The target is an HTH LytTR-type domain-containing protein from Vagococcus.

Target sequence: MKVNYQWNQDMSKNEIDIISHPANELLLSRLKQSVTQHLLSVIDPRNNRTVMLNVTDIEVIETLGHLSFIITRTGESYHYQKRLKDLTYLEAYNLVRINQSTILNLDELVSFTVEQHARLEVCTKNGNQYIVSRHYAKKIKERLS

Starting minibinder sequence: MRNFPPKQIALYKELFKLLVEFRKKAKKGDEKAKRDEKKLSRYLREWMGNELFDAMDAYDKGQ

Co-folded model of the target and the binder:
Amino acid sequence: MKVNYQWNQDMSKNEIDIISHPANELLLSRLKQSVTQHLLSVIDPRNNRTVMLNVTDIEVIETLGHLSFIITRTGESYHYQKRLKDLTYLEAYNLVRINQSTILNLDELVSFTVEQHARLEVCTKNGNQYIVSRHYAKKIKERLS
Amino acid sequence: MRNFPPKQIALYKELFKLLVEFRKKAKKGDEKAKRDEKKLSRYLREWMGNELFDAMDAYDKGQ
């Protein structure tokens, strides 16, 4: 991918114009995210305080029983008080539902293998493994290609 | 553990209740519950520390 820069002193310092072929829509959506931060409110169970996490630092959001947890790229874990269904908007940040209990940051993927019944097993940079269920596998393969 | 806020104590109690539920299901052969128990134990050790976790865990198993 070739990237070019043009400087315009008359533009607002709060604006970036990106001009590209429409086929790059997903790529440009991810670039937009890297320049616009989005924070997610979580609970640190060590002190019961609210912490604001940058969603780009999240490796996985998962449910155990009736409780939800977030694990960061650095391996720290937090409690998330709301339901995973409320987080579908995070797809714009490459955080994608991969089964009924798991939302995974696809930027953290290193490898995958095809499993039985059209499922995928994926491995992350931290060495963690997750199962992409049949329902989600097609969408995930398309985003990885 | 000098000053545990009531909300922090309540959260830890809820997490241990869930851990005990996973252990009961794991004893009955539920493999998902066995994996979930391991994950939750890891999180609890990270949050409260190994010494407190081991103390609470020993108390729970001694009933």

All structures and binding effects described here are computed predictions, not measurements.

## Mutant 1: D36M

D36, in the binder's second helix, rests against target L64. Replacing it with methionine is predicted to be deleterious, and the starting design is retained. The mutant cannot be placed reliably on the target, so there are no new contacts to explain the result.

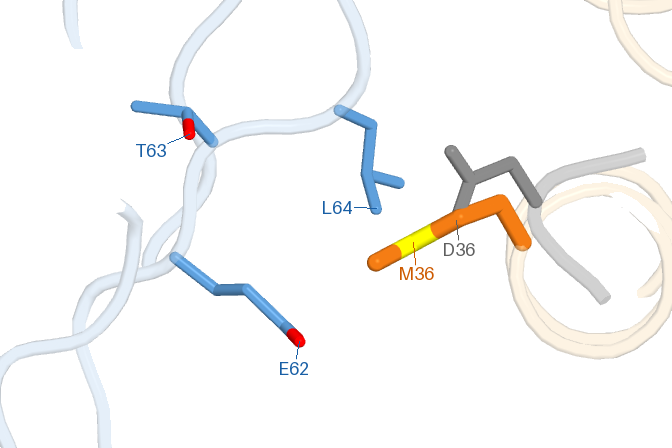
D36M beside target E62, T63 and L64, with the old side chain in gray, the new one in orange and target residues in blue. The close-ups each come from a single predicted structure, whose polar contacts are dashed; the description keeps to bonds found in a majority of the models.

## Mutant 2: W47F

Binder W47, in the second helix, lies against target P45, R46, F69, S77 and Y78 and hydrogen-bonds to the side chain and backbone of S77. W47F is predicted to stabilize the complex greatly, giving a new best design so far.

Phenylalanine touches the same residues without the hydrogen bonds. Binder L40 now meets target L64 and F69, and binder Y43 settles against target E62. The smaller ring probably lets the helix seat more closely, which appears to outweigh the lost polar interactions.

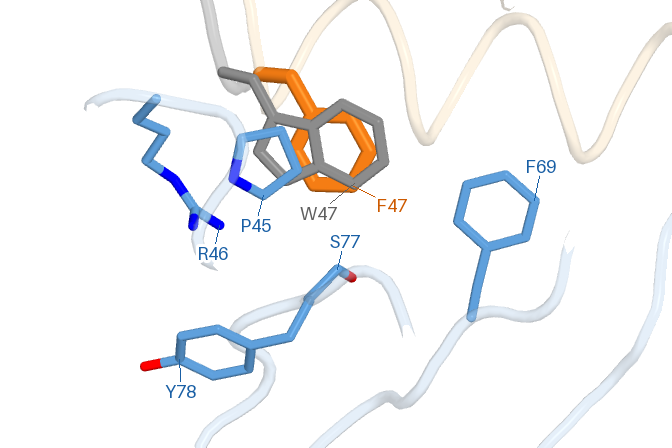
W47F with target P45, R46, F69, S77 and Y78.

## Mutant 3: L18I

L18, in the binder's first helix, contacts target H66 and L67. With its isomer isoleucine there, the design is predicted to bind far worse, so leucine stays.

I18 reaches the same residues, but binder L15 loses target F69 and binder F47 loses target Y78. Moving the branch point nearer the backbone may spoil the local fit enough to disturb packing farther away.

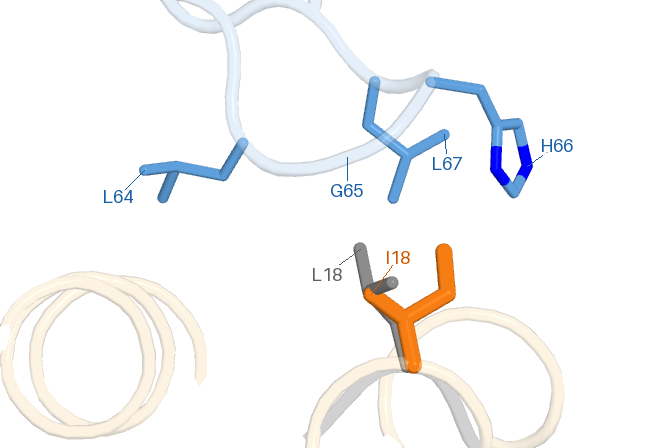
L18I against target L64, G65, H66 and L67.

## Mutant 4: L15I

The same exchange is made one helical turn earlier, where binder L15 touches target L67 and F69. L15I is predicted to be beneficial and is carried forward with W47F.

Isoleucine keeps both hydrophobic partners. Binder L11 gains contact with target H79 and binder E14 with target H66, while binder F22 leaves target G65. A small, favorable shift of the first helix could account for this. The contrast with position 18 shows how much a conservative mutation depends on its surroundings.

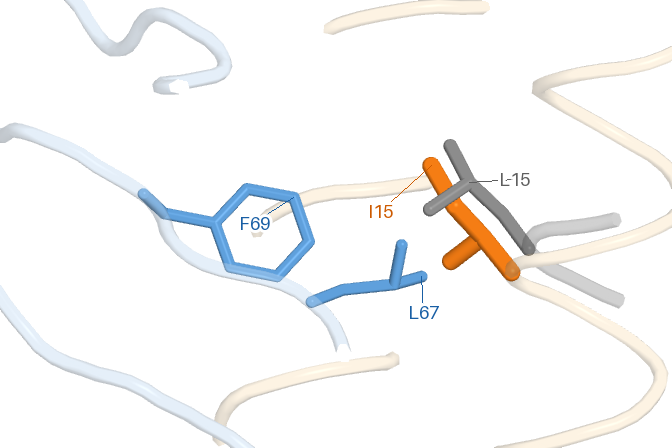
L15I with target L67 and F69.

## Mutant 5: K7E

Binder K7, early in the first helix, only grazes target N48. Reversing its charge with K7E is predicted to be neutral, and the mutation is not kept. Glutamate makes equally little contact, though binder Q8 now touches target N47. Charge seems to matter little beside this uncharged residue at the edge of the interface.

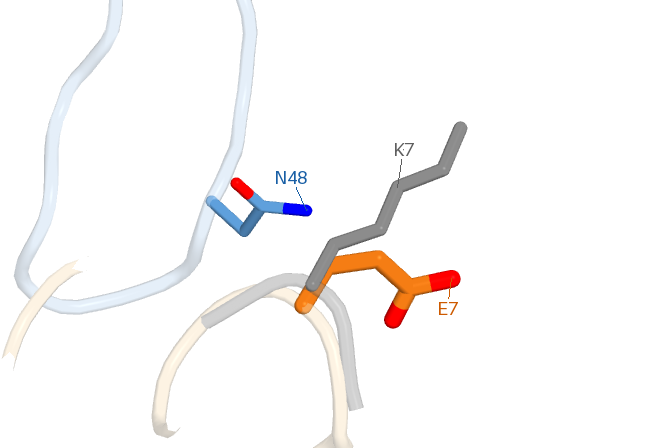
K7E near target N48.

## Mutant 6: Y43E

Binder Y43, in the second helix, hydrogen-bonds to target E62 and lies against it and L64, F69, I71 and S77. The Y43E mutant is expected to be a much weaker binder and is set aside.

No reliable binding arrangement emerges for it. A plausible reason is that glutamate removes the ring covering a largely hydrophobic patch and puts a negative charge near target E62, where there had been a hydrogen-bond donor.

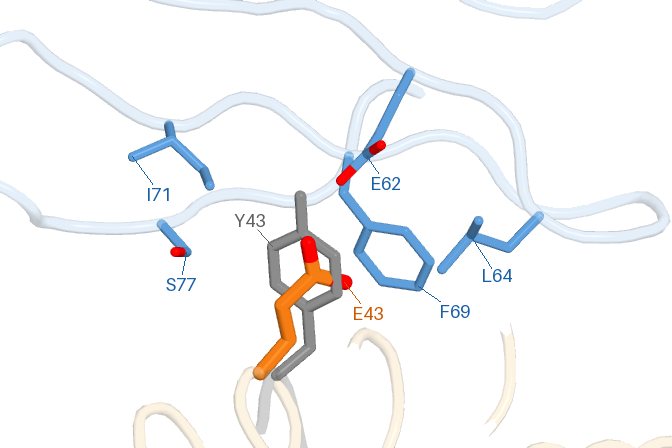
Y43E laid onto the earlier design's pose, with target E62, L64, F69, I71 and S77.

## Mutant 7: L18Y

In the best design so far, binder L18 touches target G65, H66 and L67. The L18Y mutant underperforms in silico and is dropped.

Tyrosine keeps these neighbors and adds a hydrogen bond to the backbone of H66. However, binder E14 loses both its hydrogen bond and its packing with that histidine. The larger side chain appears to gain its new interaction at the expense of a useful existing one.

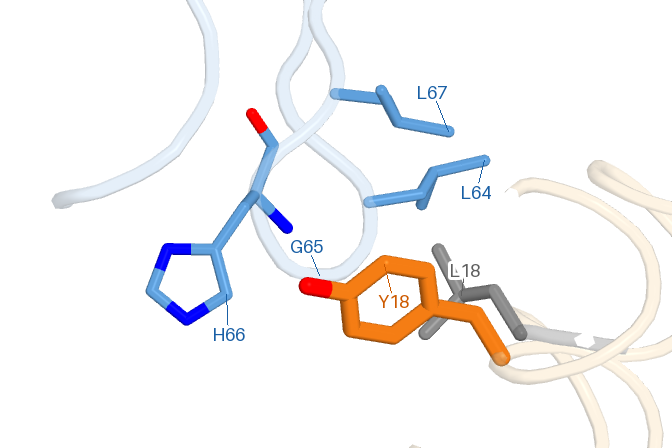
L18Y with target L64, G65, H66 and L67.

## Mutant 8: L18P

Proline next replaces binder L18 opposite target G65, H66 and L67. This is predicted to destabilize the complex severely, and leucine is retained.

P18 touches H66 and L67 but not G65. Binder E14 separates from target H66 and binder L11 from target H79, although binder Q8 and F22 pick up target N47 and G65, respectively. Proline lacks the backbone NH needed for helical hydrogen bonding, so it probably distorts the first helix as well as filling less space.

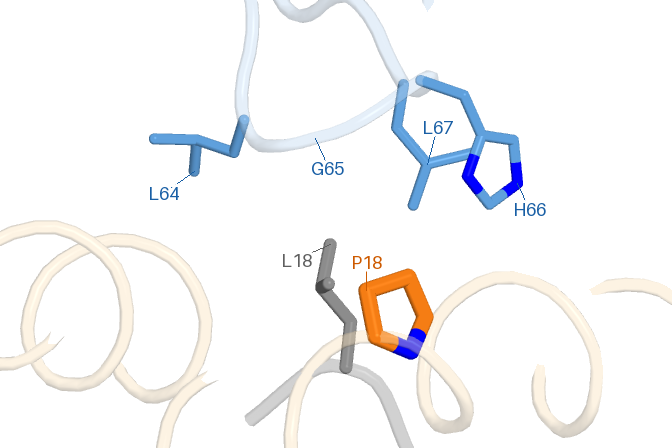
L18P beside target L64, G65, H66 and L67.

## Mutant 9: K7T

K7T puts a short, hydroxyl-bearing side chain where binder K7 brushes target N48. The mutant is predicted to bind about as well as the best design so far and is not adopted. Threonine does form a hydrogen bond to N48, but a bond at the rim may gain little over those that both groups can make with water.

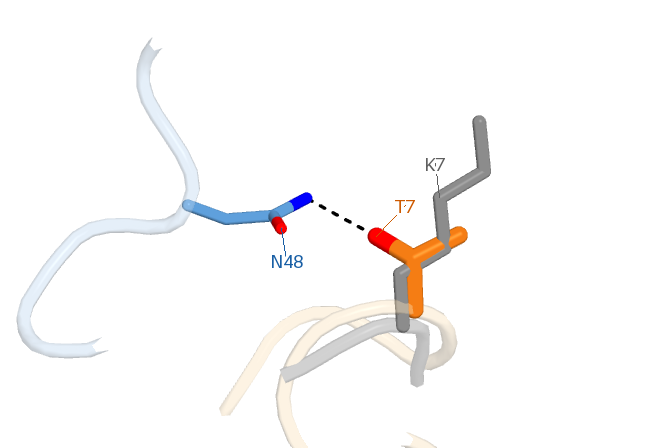
K7T with target N48.

## Mutant 10: F47M

Binder F47 sits against target P45, R46, F69 and S77. Exchanging it for methionine is predicted to be strongly deleterious, so phenylalanine remains.

Methionine keeps P45, F69 and S77 but misses R46. Binder E46 also loses its packing with target R46 and S77, and binder L11 with target H79. Taken with W47F, this suggests a site suited to a compact, flat ring, with tryptophan too bulky and methionine too slender and flexible.

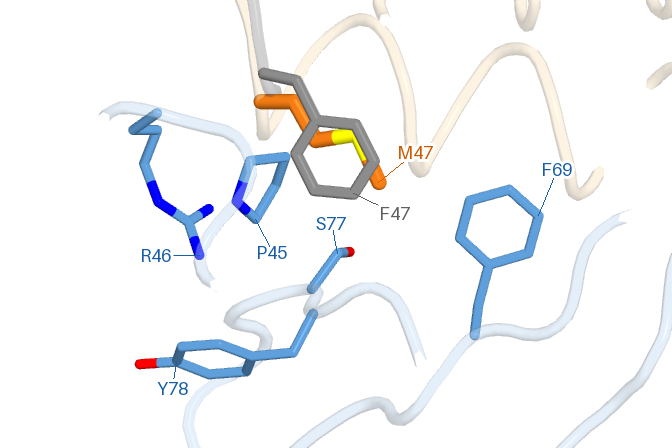
F47M among target P45, R46, F69, S77 and Y78.

## Mutant 11: F22V

Binder F22, in the first helix, leans on target L64. Shrinking it to valine leaves predicted binding about the same, and the mutation is not carried forward.

V22 has no persistent target contact. Binder K39 gains packing with target E62, and binder R35 meets target I131 while approaching the like-charged target R119. Either the ring contributes little, or these adjustments offset its loss.

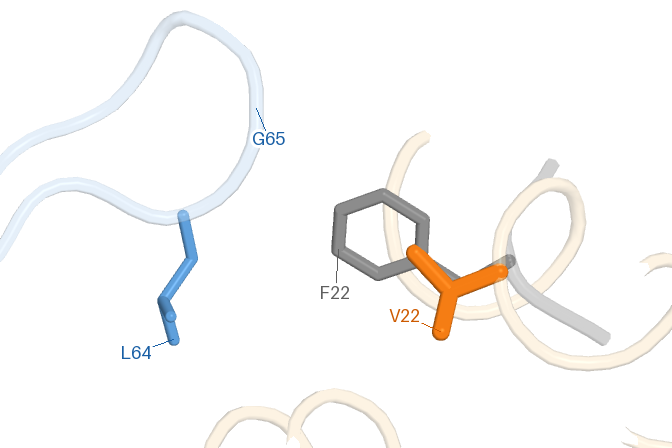
F22V near target L64 and G65.

## Mutant 12: L18F

L18F places an aromatic ring without a hydroxyl where binder L18 meets target G65, H66 and L67. The mutant is expected to be a far weaker binder and is discarded.

Phenylalanine retains H66 and L67 but loses G65, while binder Q8 gains target N47. As with tyrosine, binder E14 loses its hold on target H66. Here no backbone hydrogen bond compensates, which may explain the larger penalty. Hydrophobicity alone seems insufficient at this position without leucine's shape.

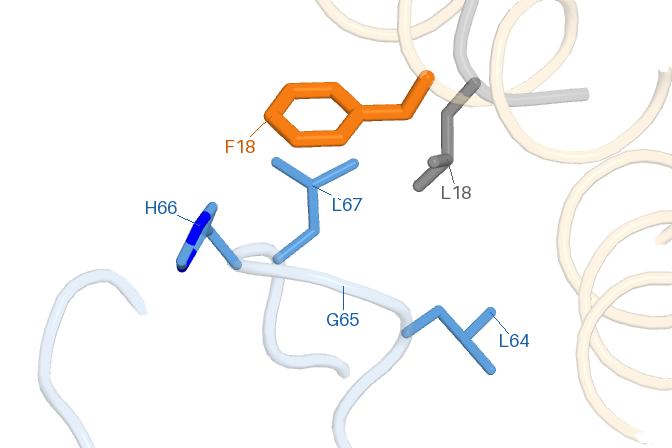
L18F against target L64, G65, H66 and L67.

## Mutant 13: L40I

Binder L40, in the second helix, contacts target L64 and F69. L40I is predicted to be neutral, and the best design so far is unchanged. Isoleucine covers the same residues, although binder L18 loses contact with target H66. This part of the hydrophobic patch apparently accepts either branching pattern.

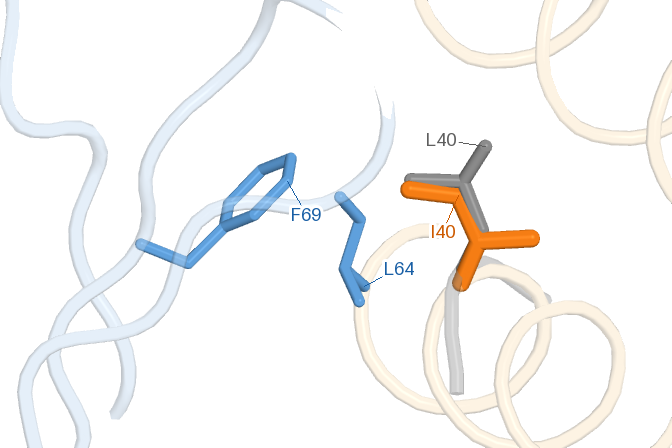
L40I with target L64 and F69.

## Mutant 14: E46Y

Binder E46, in the second helix, lies against target R46 and S77, forming a salt bridge with the arginine and hydrogen bonds with the serine's side chain and backbone. E46Y performs about equally in silico, so glutamate is kept.

Tyrosine hydrogen-bonds to target R46 and spreads across it, E76 and S77, while binder R35 moves near the like charge of target R119. Broader packing may roughly repay the loss of the salt bridge and the bonds to serine.

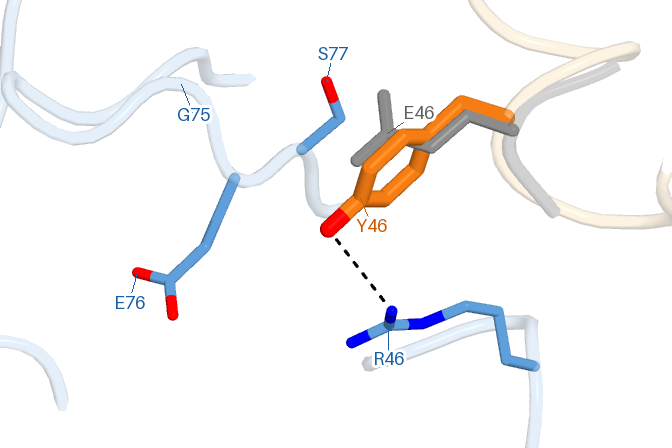
E46Y with target R46, G75, E76 and S77.

## Mutant 15: Q8S

Binder Q8, early in the first helix, hydrogen-bonds to the backbone of the target loop at P45 and R46. The Q8S mutant is predicted to bind better and becomes the best design so far.

Serine keeps only the bond to P45, but binder P5 now rests on target N47 and N48, and binder K7 makes firmer contact with N48. The shorter side chain probably allows this end of the binder to approach the loop more closely.

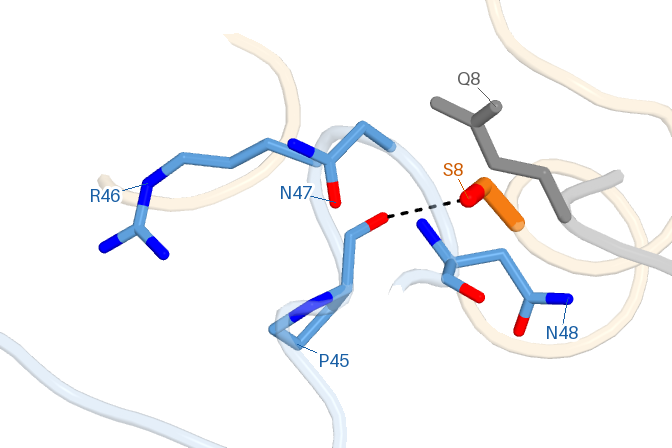
Q8S beside target P45, R46, N47 and N48.

## Mutant 16: S8N

Binder S8, bonded to the backbone of target P45, is enlarged to asparagine. S8N is predicted to destabilize the complex, and serine stays.

Asparagine bonds to the backbone of both P45 and R46, as glutamine did. Binder P5 loses target N47 and N48, and binder R42 loses a hydrogen bond to target N128. New contacts from binder F22 to target G65 and binder F47 to target Y78 apparently do not make up for this. Both amide side chains may hold the binder's N-terminal end away from the loop.

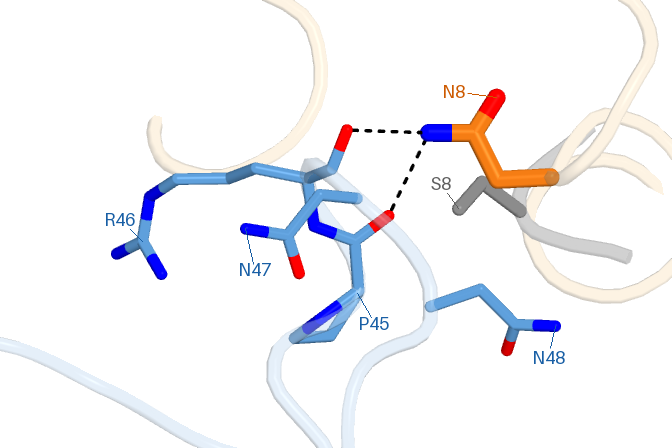
S8N with target P45, R46, N47 and N48.

## Mutant 17: D36S

Binder D36 still touches target L64. Replacing it with serine is predicted to have little effect on binding, and aspartate is retained. Serine only skims L64, while binder F22 gains contact with target G65. The negative charge thus seems dispensable, which suggests that methionine's earlier penalty comes from its size or nonpolar character.

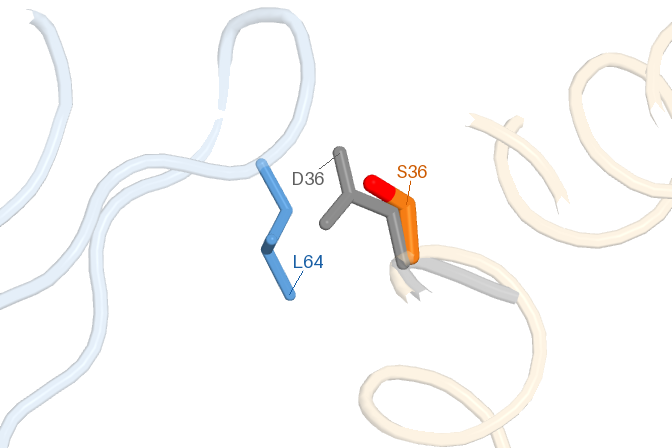
D36S near target L64.

## What the target wants from a binder

The best design overall carries Q8S/L15I/W47F. It is predicted to bind far better than the starting design, and its interface is modelled with confidence.

Final sequence: MRNFPPKSIALYKEIFKLLVEFRKKAKKGDEKAKRDEKKLSRYLREFMGNELFDAMDAYDKGQ

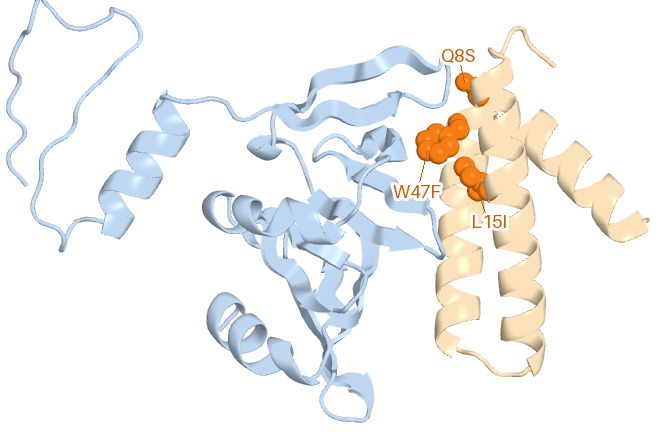
The whole final complex, with the target in pale blue, the binder in pale orange and the side chains of Q8S/L15I/W47F as orange spheres.

The predictions favor two helices that cover target P45, L64, L67 and F69 with closely fitted side chains. On the binder's first helix, this means leucine at 18 and isoleucine in preference to leucine at 15. On the second, it means phenylalanine at 47 and tyrosine at 43, which combines hydrophobic coverage with a hydrogen bond to target E62. Around this core, a small serine is favored at binder position 8, and the bond from binder E14 to target H66 appears worth preserving, although no mutant tests it directly.

Other binder positions are more permissive. Predicted binding is similar with lysine, glutamate or threonine at 7, phenylalanine or valine at 22, aspartate or serine at 36, leucine or isoleucine at 40, and glutamate or tyrosine at 46.

The predictions disfavor isoleucine, proline, phenylalanine or tyrosine at 18, glutamate at 43, tryptophan or methionine at 47, methionine at 36, and amide side chains at 8. At positions 8, 18 and 47, they prefer the side chain that appears to fit best over one that offers additional hydrogen bonds.